# Reworking an antibody Fv against the Gp138 N-terminal domain, substitution by substitution

The target is the phage protein Gp138 N-terminal domain-containing protein. The binder is an antibody Fv, with a heavy chain (HC) and a light chain (LC). Every structure and every effect on binding described here is computed by a prediction model, not measured.

Target sequence: MTGNVDTFKQAVRSEIRGIYTITFVRIEEIDEETRRAVVSLKSDSDILIDNVPVASPFARDGAGMITPVESGDEGLVMHAQEPLAKQIQQRGEQPSESDRRFQLEDAVLLPLLWLDEDTIPEHGANEFVVDLGEGAPTMRLNGETGGFQLVDGSGHGIVSDGEGNFTWHAQSVDVKEGPIN

Starting design: VH: EVQLQESGPSLVKPSQTLSLTCSVTGDSVTNGRWSWIRKFPGNKLEYMGYILNSGRTHYHPSLKSRISITRDTSKNQYYLQLNSVTTEDTATYYCASNPRSVWGAGTTVTVSS VL: DIVLTQSPATLSVTPGDSVSLSCRASQSISKNLHWYQQKSHESPRLLIKYASESMSGIPSRFSGSGSGTDFTLSINSVETEDFGMYFCQQSYDKSYTFGGGTKLEIK

Predicted starting complex, target first:
């Protein structure tokens, strides 16, 4: 009697161990043309997932946000309930490829987390900040003042105070007609 | 415990194809990144390329016209083919598993007439 | 190709000395720099991954630091078993490259 219950419990545990939902990963490689990554599991770096799409806050054909990621960065993958291969090939309604569910290889990368050891970019509570690191440009939209800043890596740029006053901090200014290039 | 062992000829004539085998024990070649690296006389290392768990490969651009890395999952082996060798291909060839950081012992291949 | 320049080419020391080995990348590679040791008649051994992460079983006298273009492997109180070749390797670009190596030898 007890042997049957133990066998059933082990079968259930085996099925549960095969379900992948959200895992922590390190980015091993990124292909910028396709925005597909190779990642390794943070808990077992011998396990790789290839051809992982990198999520964006929004994306459509020819438009979206490209958020920078590099080899060595860490993040999360979400494992899809159903196979991803056909679903990521083209837009529109697509049938599921198989009955497989929650597989390791069916993953989407979310490079969203600061770790406890990370330094968080300087910001105010109601401020939208894009900061590409030391020596790189920053953009700030300040929800408290209504102002904004766009600053290059040298510390020069454009500042709005939210009152319609714009200040230019430049070593030089050149004004040209027509499009860039 | 994962172990890798290279096998193949120690002498190859110029213009022929160098073929090496890496035999893997302790894990499947379908799990991870499986690489070929060579060390030239004078202690210079070159990362030749790898094959991923999916079967997708990447080759160093300087070798891409003459290198092929393949695998046989039933034998748990992966292979190096290097076409049209010259004396400059004389080196010790290593297979290696990344990120496990396990290397084979290496096999020395001399290319000469 | 991303070029890794190691210096010095040879470093002669007495056991007990502390040393630093340098690796400079031709462009920023963030922390995607790994250090290998190769003793005579042995395969390379990974010591440090991602600039500063020590591999399991590596003596605590080995440490790595750096980011961007400049990286350092430090060996605190060199032991006789530490003599050999040291290579850096980058994984920032999938066409992986090695540095030219630093030979650590007994004075």

Numbering runs sequentially along each chain, so it won't match Kabat or similar antibody schemes.

The site is rich in acid: target Glu28, Glu29, Asp31, Asp50 and Glu70 all lie in it, with target Leu48 as a greasy patch and target Arg26 as a lone positive charge. In the starting design, HC Arg33 forms a salt bridge with target Glu29, and HC Arg56 does the same with target Asp50. HC Tyr50 hydrogen-bonds to target Glu29, and HC Pro99 rests on target Ser45, Asp46 and Leu48. On the light chain, Asn32 hydrogen-bonds to the backbone of target Ser71 and Gly72, Tyr50 touches target Arg26 and Glu28, Glu53 pairs with target Arg26, and Tyr92 contacts target Glu70 and Ser71.

Each design below is compared with the parent, meaning the best design so far. Substitutions always come in groups, so credit and blame are usually shared.

## HC glycine 55 to glutamate, LC tyrosine 50 to tryptophan

In this variant, the interaction with the target is predicted to be strengthened, and the design becomes the parent. LC Tyr50 lies against target Arg26 and hydrogen-bonds to target Glu28. Trp50 gives up that hydrogen bond but spreads over target Arg26, Ser71 and Gly72. LC Lys94 also gains a salt bridge with target Asp31, while LC Tyr92 loses its contacts with target Glu70 and Ser71. HC residue 55 has no steady contact either way. The larger aromatic surface probably helps.

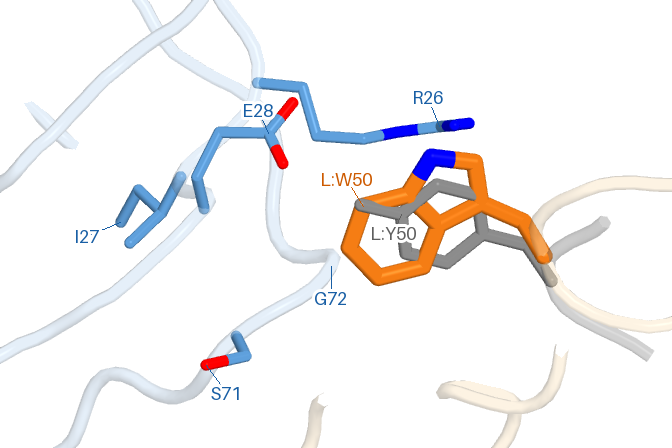
LC tyrosine 50 to tryptophan, with target Arg26, Ile27, Glu28, Ser71 and Gly72; the old side chain is gray, the new one orange and the target blue. Dashes in these pictures mark polar contacts in a single prediction; only those that persist from model to model count as bonds in the text.

## HC glycine 32 to valine, HC arginine 33 to isoleucine, HC leucine 52 to arginine

Predicted binding improves over the parent, so all three substitutions are carried forward. HC Arg33 gives up its salt bridge with target Glu29, and Ile33 only grazes target Val38. HC Arg52, replacing a leucine that lay against target Asp50, forms salt bridges with target Glu29, Asp31 and Asp50. HC Val32 settles on target Leu48 and Asp50, where glycine had little to offer. A likely reason is that the positive charge now sits where it can serve several acids at once.

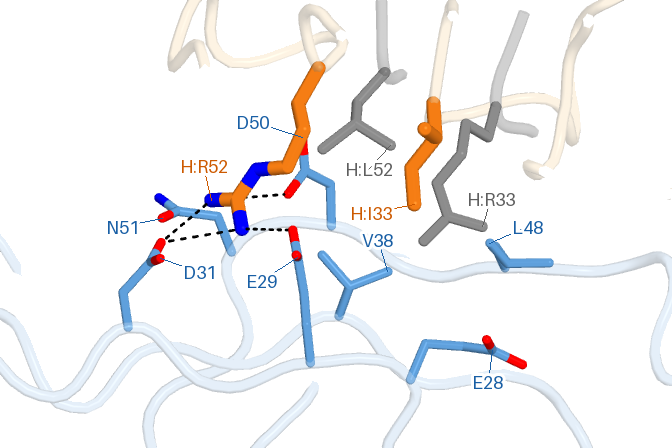
HC leucine 52 to arginine and HC arginine 33 to isoleucine, with target residues including Glu29, Asp31, Val38, Leu48 and Asp50.

## HC asparagine 98 to histidine, LC methionine 55 to leucine, LC serine 95 to threonine

Modeling suggests that, upon these substitutions, the binder loses affinity for the target; the parent stays. HC Asn98 rests on target Leu48. His98 hydrogen-bonds to target Glu28 instead, and HC Arg52 loses its salt bridge with target Asp31. The two light-chain positions have no steady contact before or after. The lost salt bridge may outweigh the new hydrogen bond, though the contacts don't settle it.

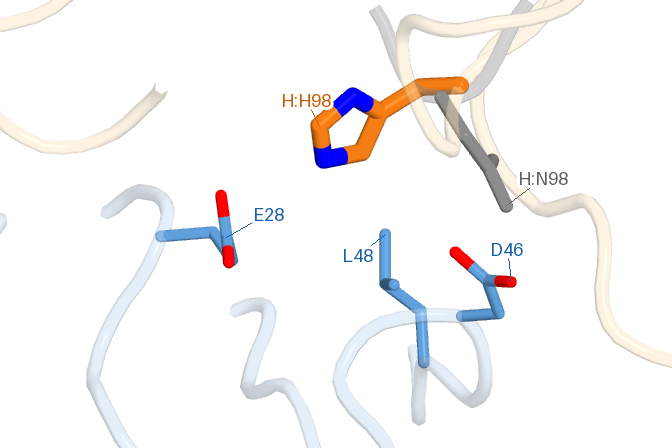
HC asparagine 98 to histidine, with target Glu28, Asp46 and Leu48.

## HC arginine 52 to lysine, HC arginine 56 to tyrosine, LC tyrosine 92 to phenylalanine

This trio is likely, relative to the parent, detrimental to predicted binding, and it is set aside. HC Lys52 keeps the salt bridges with target Glu29 and Asp50 but loses the one with Asp31. HC Arg56 also pairs with target Asp31, which Tyr56 merely brushes. LC Phe92 still touches target Glu70 but can't keep tyrosine's hydrogen bond. HC Ser54 loses its hydrogen bonds to target Asp50 as well. The common thread is probably less charge and polarity facing acidic residues.

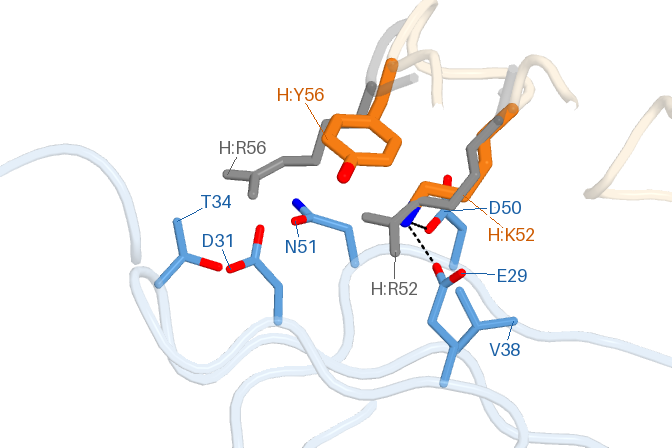
HC arginine 52 to lysine and HC arginine 56 to tyrosine, with target Glu29, Asp31, Thr34, Val38, Asp50 and Asn51.

## HC serine 101 to tyrosine, LC tryptophan 50 to phenylalanine, LC tyrosine 96 to arginine

This design, compared with the parent, is predicted to reduce affinity for the target by a large margin, so the parent stays. In the parent, LC Trp50 covers target Arg26 and Gly72, while HC Ser101 and LC Tyr96 lightly touch target Asp46 and Glu29. The model can't place the variant reliably, so it shows no trustworthy new contacts. Phenylalanine is a smaller aromatic than tryptophan, which may contribute, but the three changes can't be separated.

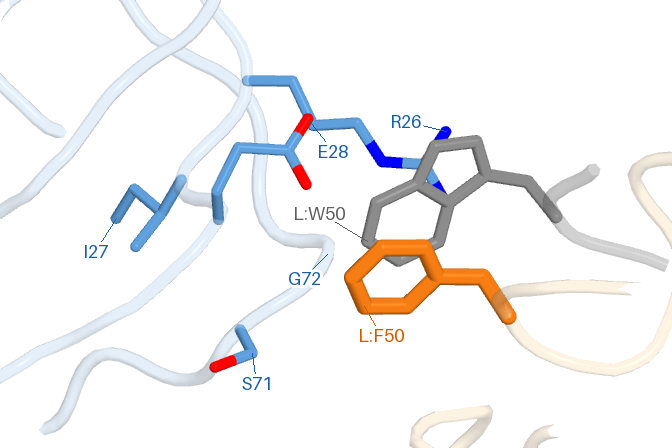
LC tryptophan 50 to phenylalanine, with target Arg26, Ile27, Glu28, Ser71 and Gly72.

## HC asparagine 98 to serine, LC lysine 49 to arginine

This pair is worth a look, because it is predicted to impair binding badly despite seeming mild; it is not kept. HC Asn98 rests on target Leu48, and LC Lys49, a framework residue, hydrogen-bonds to target Ser45. No dependable placement emerges for the variant. Arginine keeps lysine's charge, so charge loss isn't the explanation, and the contacts don't supply another.

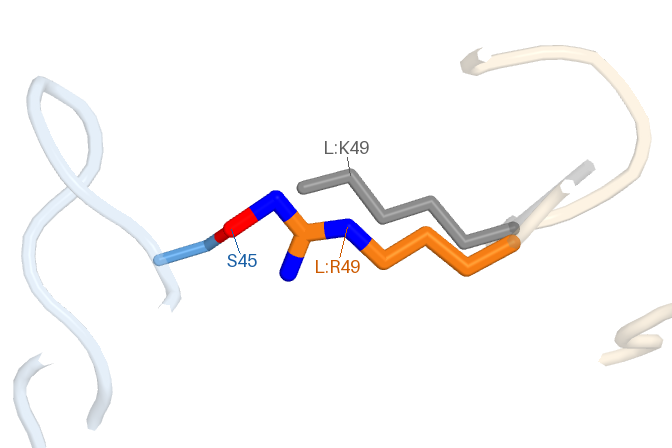
LC lysine 49 to arginine, with target Ser45.

## HC threonine 30 to valine, LC tryptophan 50 to glutamine

In this variant, the interaction with the target is predicted to be greatly weakened, and the parent stays. The HC Thr30 side chain hydrogen-bonds to the backbone of target Asp46 and also touches target Ile47. LC Trp50 covers target Arg26 and Gly72. Valine has no hydroxyl and glutamine no aromatic ring, so both likely give something up, but without a reliable pose neither loss can be weighed.

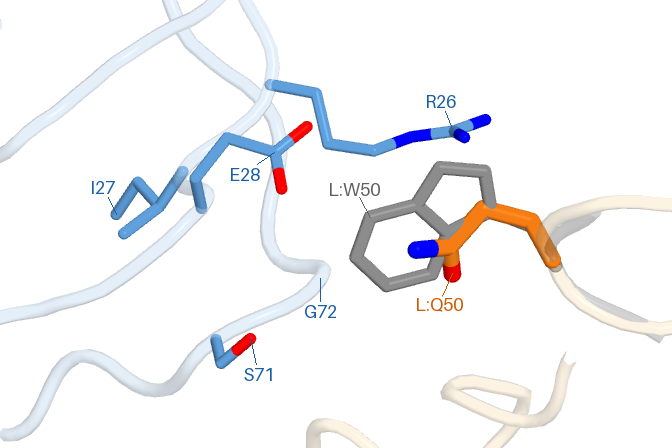
LC tryptophan 50 to glutamine, laid onto the earlier design's pose, with target Arg26, Ile27, Glu28, Ser71 and Gly72.

## HC asparagine 31 to leucine, LC tyrosine 92 to lysine

Predicted binding improves over the parent, and this design takes its place. LC Tyr92 hydrogen-bonds to target Glu70, whereas Lys92 forms a salt bridge with it. LC Tyr96 also picks up a hydrogen bond to target Glu29. HC residue 31 makes no steady contact as asparagine or as leucine. Opposite charges meeting at LC 92 offer a plausible reason.

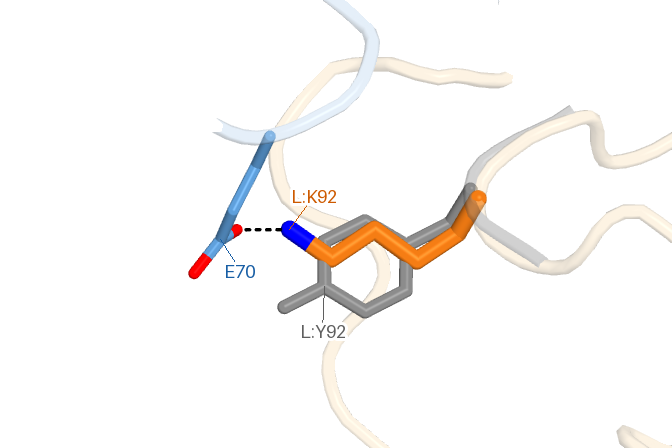
LC tyrosine 92 to lysine, with target Glu70.

## HC isoleucine 33 to tyrosine, LC serine 91 to aspartate

Modeling suggests that, upon these substitutions, the binder retains its affinity for the target; with no gain, the parent stays. HC Ile33 touches target Leu48. Tyr33 reaches further, hydrogen-bonding to target Glu29 and touching Glu29, Val38 and Leu48. LC Ser91 loses its backbone hydrogen bond to target Ser71, and Asp91 puts a negative charge near target Glu28. The gain at HC 33 may be offset by that repulsion.

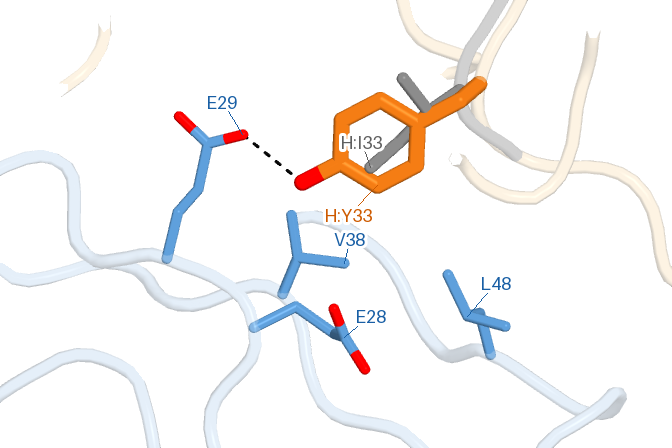
HC isoleucine 33 to tyrosine, with target Glu28, Glu29, Val38 and Leu48.

## HC valine 32 to isoleucine, LC serine 91 to leucine

This pair is likely, relative to the parent, strongly detrimental to predicted binding, and it is dropped. HC Ile32 keeps valine's contacts with target Leu48 and Asp50 and adds Val38. Yet HC Arg52 loses its salt bridges with target Glu29 and Asp31, and HC Arg56 ends up near target Arg36, a like charge. LC Leu91 loses serine's backbone hydrogen bond to target Ser71. The lost charge pairing probably costs more than the extra greasy contact returns.

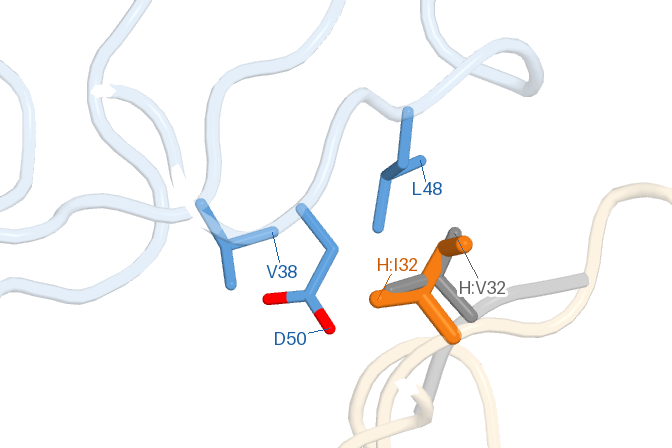
HC valine 32 to isoleucine, with target Val38, Leu48 and Asp50.

## LC asparagine 32 to proline, LC tryptophan 50 to glutamate

This design, compared with the parent, is predicted to reduce affinity for the target severely, so the parent stays. The LC Asn32 side chain hydrogen-bonds to target Ser71, including its backbone, and LC Trp50 covers target Arg26 and Gly72. Proline's side chain can't hydrogen-bond, and glutamate lacks the aromatic surface. Either loss could matter, but the model finds no reliable arrangement to judge from.

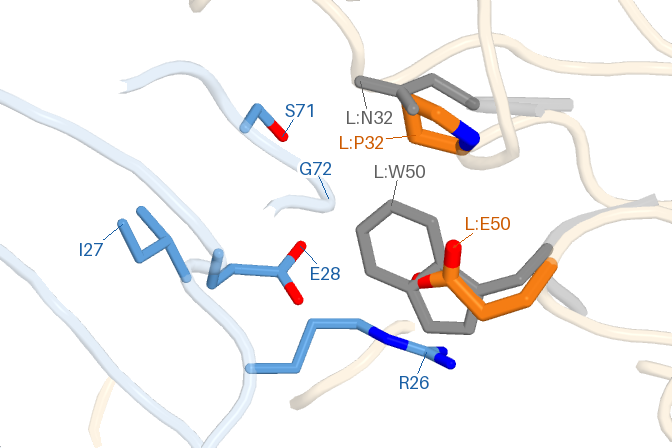
LC tryptophan 50 to glutamate and LC asparagine 32 to proline, laid onto the earlier design's pose, with target Arg26, Ile27, Glu28, Ser71 and Gly72.

## HC proline 99 to asparagine, LC asparagine 32 to tyrosine

This pair is worth a look, because it is predicted to impair binding heavily; the parent is unchanged. HC Pro99 only skims target Glu28 in the parent, while LC Asn32 holds its hydrogen bonds to target Ser71. Tyrosine is polar too, but much bulkier, so size may be the trouble at LC 32. The variant's pose is too uncertain to confirm this.

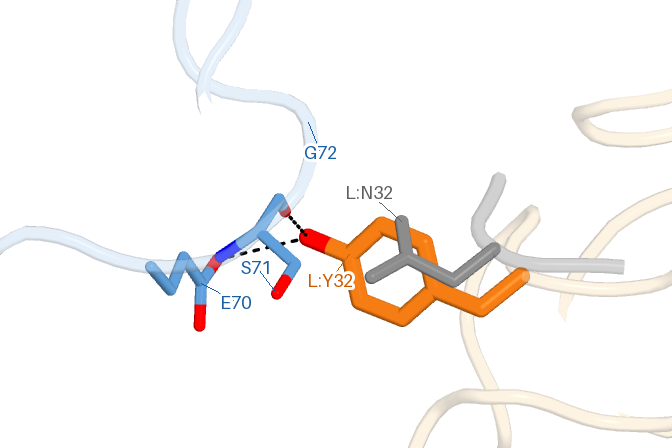
LC asparagine 32 to tyrosine, with target Glu70, Ser71 and Gly72.

## HC arginine 52 to asparagine, LC lysine 92 to tyrosine, LC tyrosine 96 to phenylalanine

In this variant, the interaction with the target is predicted to be drastically weakened, and the parent stays. HC Arg52 pairs with target Glu29, Asp31 and Asp50, LC Lys92 pairs with target Glu70, and LC Tyr96 hydrogen-bonds to target Glu29. The replacements remove two positive charges and a hydroxyl, all facing acids. That is a sensible suspect, though no trustworthy pose shows which loss dominates.

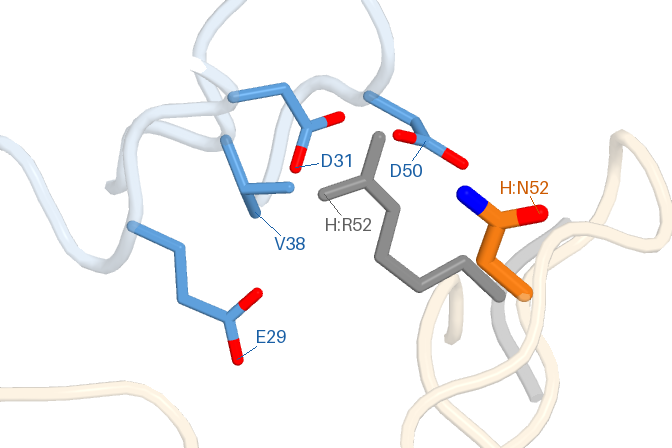
HC arginine 52 to asparagine, laid onto the earlier design's pose, with target Glu29, Asp31, Val38 and Asp50.

## HC serine 54 to asparagine, HC proline 99 to aspartate, LC lysine 94 to tyrosine

Predicted binding deteriorates sharply versus the parent, which remains in place. HC Ser54 hydrogen-bonds to target Asp50 through both backbone and side chain. LC Lys94 forms a salt bridge with target Asp31 and hydrogen-bonds to the backbone of target Ile30. HC Pro99 sits near target Glu28. Adding a negative charge at HC 99 and removing a positive one at LC 94 both run against an acidic surface, a likely but unproven cause given the unreliable pose.

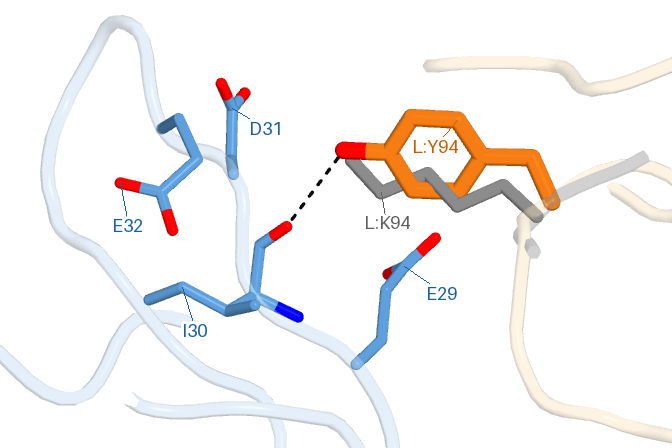
LC lysine 94 to tyrosine, with target Glu29, Ile30, Asp31 and Glu32.

## HC valine 32 to alanine, LC serine 91 to arginine

Modeling suggests that, upon these substitutions, the binder loses affinity for the target, so the parent stays. HC Ala32 keeps contact with target Leu48 but not Asp50. LC Arg91 loses serine's backbone hydrogen bond to target Ser71. HC Arg52 and LC Lys94 each lose a salt bridge with target Asp31, and LC Asn32 loses its hydrogen bond to the backbone of target Ser71. Alanine's smaller side chain may explain the thinner contact at HC 32.

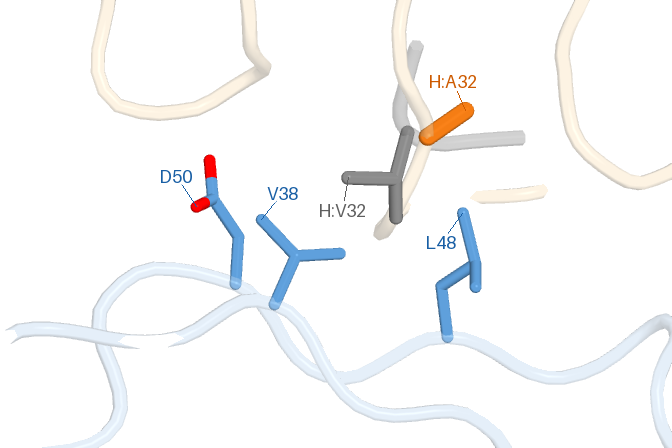
HC valine 32 to alanine, with target Val38, Leu48 and Asp50.

## HC isoleucine 33 to phenylalanine, HC asparagine 98 to glycine

This pair is likely, relative to the parent, beneficial for predicted binding, and it becomes the parent. HC Ile33 touches only target Leu48, whereas Phe33 lies against target Glu28, Glu29, Val38 and Leu48. Gly98 drops asparagine's contact with Leu48, but HC Pro99 now touches that residue. HC Leu31 gains contact with target Asp46, and HC Thr30 a backbone-to-backbone hydrogen bond with Leu48. The broad aromatic side chain is a reasonable explanation, with glycine's share unknown.

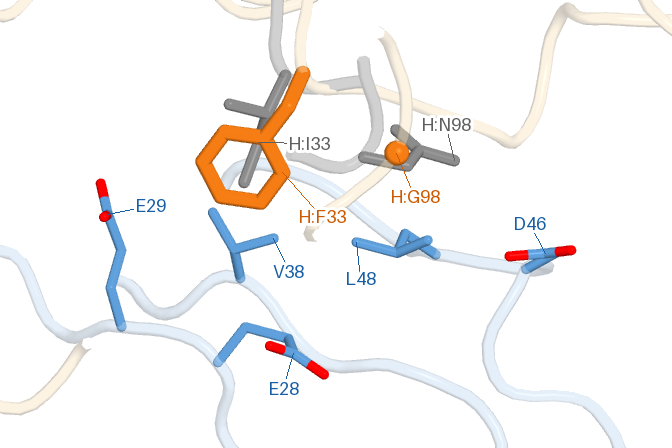
HC isoleucine 33 to phenylalanine and HC asparagine 98 to glycine, with target Glu28, Glu29, Val38, Asp46 and Leu48.

## HC phenylalanine 33 to lysine, HC serine 54 to methionine

This design, compared with the parent, is predicted to reduce affinity for the target by a wide margin, and it is rejected. HC Lys33 forms a salt bridge with target Glu29 but abandons phenylalanine's contacts with Glu28, Val38 and Leu48. HC Met54 loses serine's hydrogen bonds to target Asp50. HC Thr30 and Leu31 also lose contacts with target Asp46. One new salt bridge probably can't repay all of that.

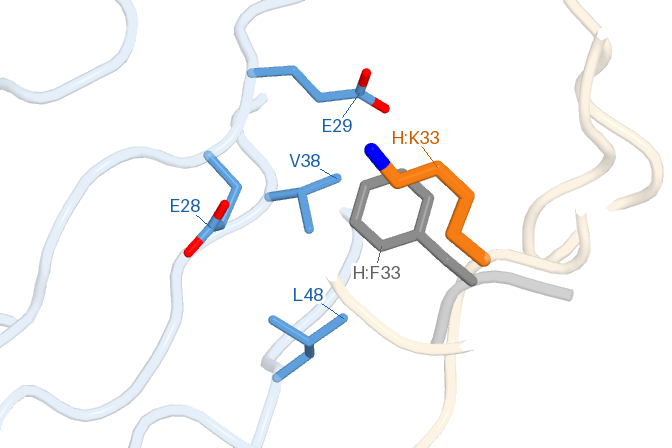
HC phenylalanine 33 to lysine, with target Glu28, Glu29, Val38 and Leu48.

## The final design

The best design is the one with HC Phe33 and Gly98. It also carries HC Leu31, Val32, Arg52 and Glu55, and LC Trp50 and Lys92. It is predicted to bind far better than the starting design, and the model is confident in its interface.

Final design: VH: EVQLQESGPSLVKPSQTLSLTCSVTGDSVTLVFWSWIRKFPGNKLEYMGYIRNSERTHYHPSLKSRISITRDTSKNQYYLQLNSVTTEDTATYYCASGPRSVWGAGTTVTVSS VL: DIVLTQSPATLSVTPGDSVSLSCRASQSISKNLHWYQQKSHESPRLLIKWASESMSGIPSRFSGSGSGTDFTLSINSVETEDFGMYFCQQSKDKSYTFGGGTKLEIK

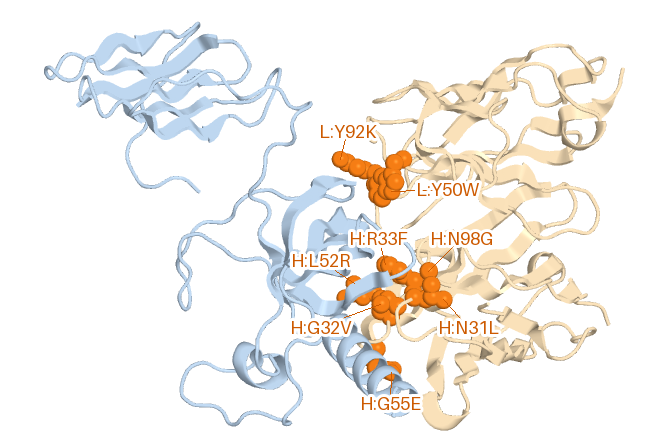
The whole final complex, with the target pale blue, the binder pale orange and the side chains that differ from the start shown as orange spheres.

## What this target wants from a binder

The predictions favor positive charge facing the target's acids. HC Arg52 is the hub, bridging target Glu29, Asp31 and Asp50; lysine and asparagine there both appear in weaker designs. HC Arg56, LC Lys92 and LC Lys94 extend the pattern to target Asp31, Glu33 and Glu70.

Charge isn't the answer everywhere. HC 33 favors a broad aromatic over target Val38 and Leu48: phenylalanine appears in the best design, tyrosine held level in its pair, and lysine came with a large loss. HC 32 favors valine, since the isoleucine and alanine designs both fell, though LC Ser91 changed each time. LC 50 favors tryptophan over target Arg26, Ser71 and Gly72; phenylalanine, glutamine and glutamate all appear in much weaker designs.

Small polar residues matter too. The predictions favor keeping HC Thr30, HC Ser54 and LC Asn32 for their hydrogen bonds, and LC Tyr96 for its bond to target Glu29. HC 98 is harder to read: glycine appears in the best design, but serine and histidine in weaker ones.

What to avoid, then, is negative charge near target Glu28, loss of positive charge near target Asp31 and Glu70, and trading away aromatic cover at HC 33 or LC 50. No substitution was tried alone, so these remain modelled tendencies, best tested one position at a time.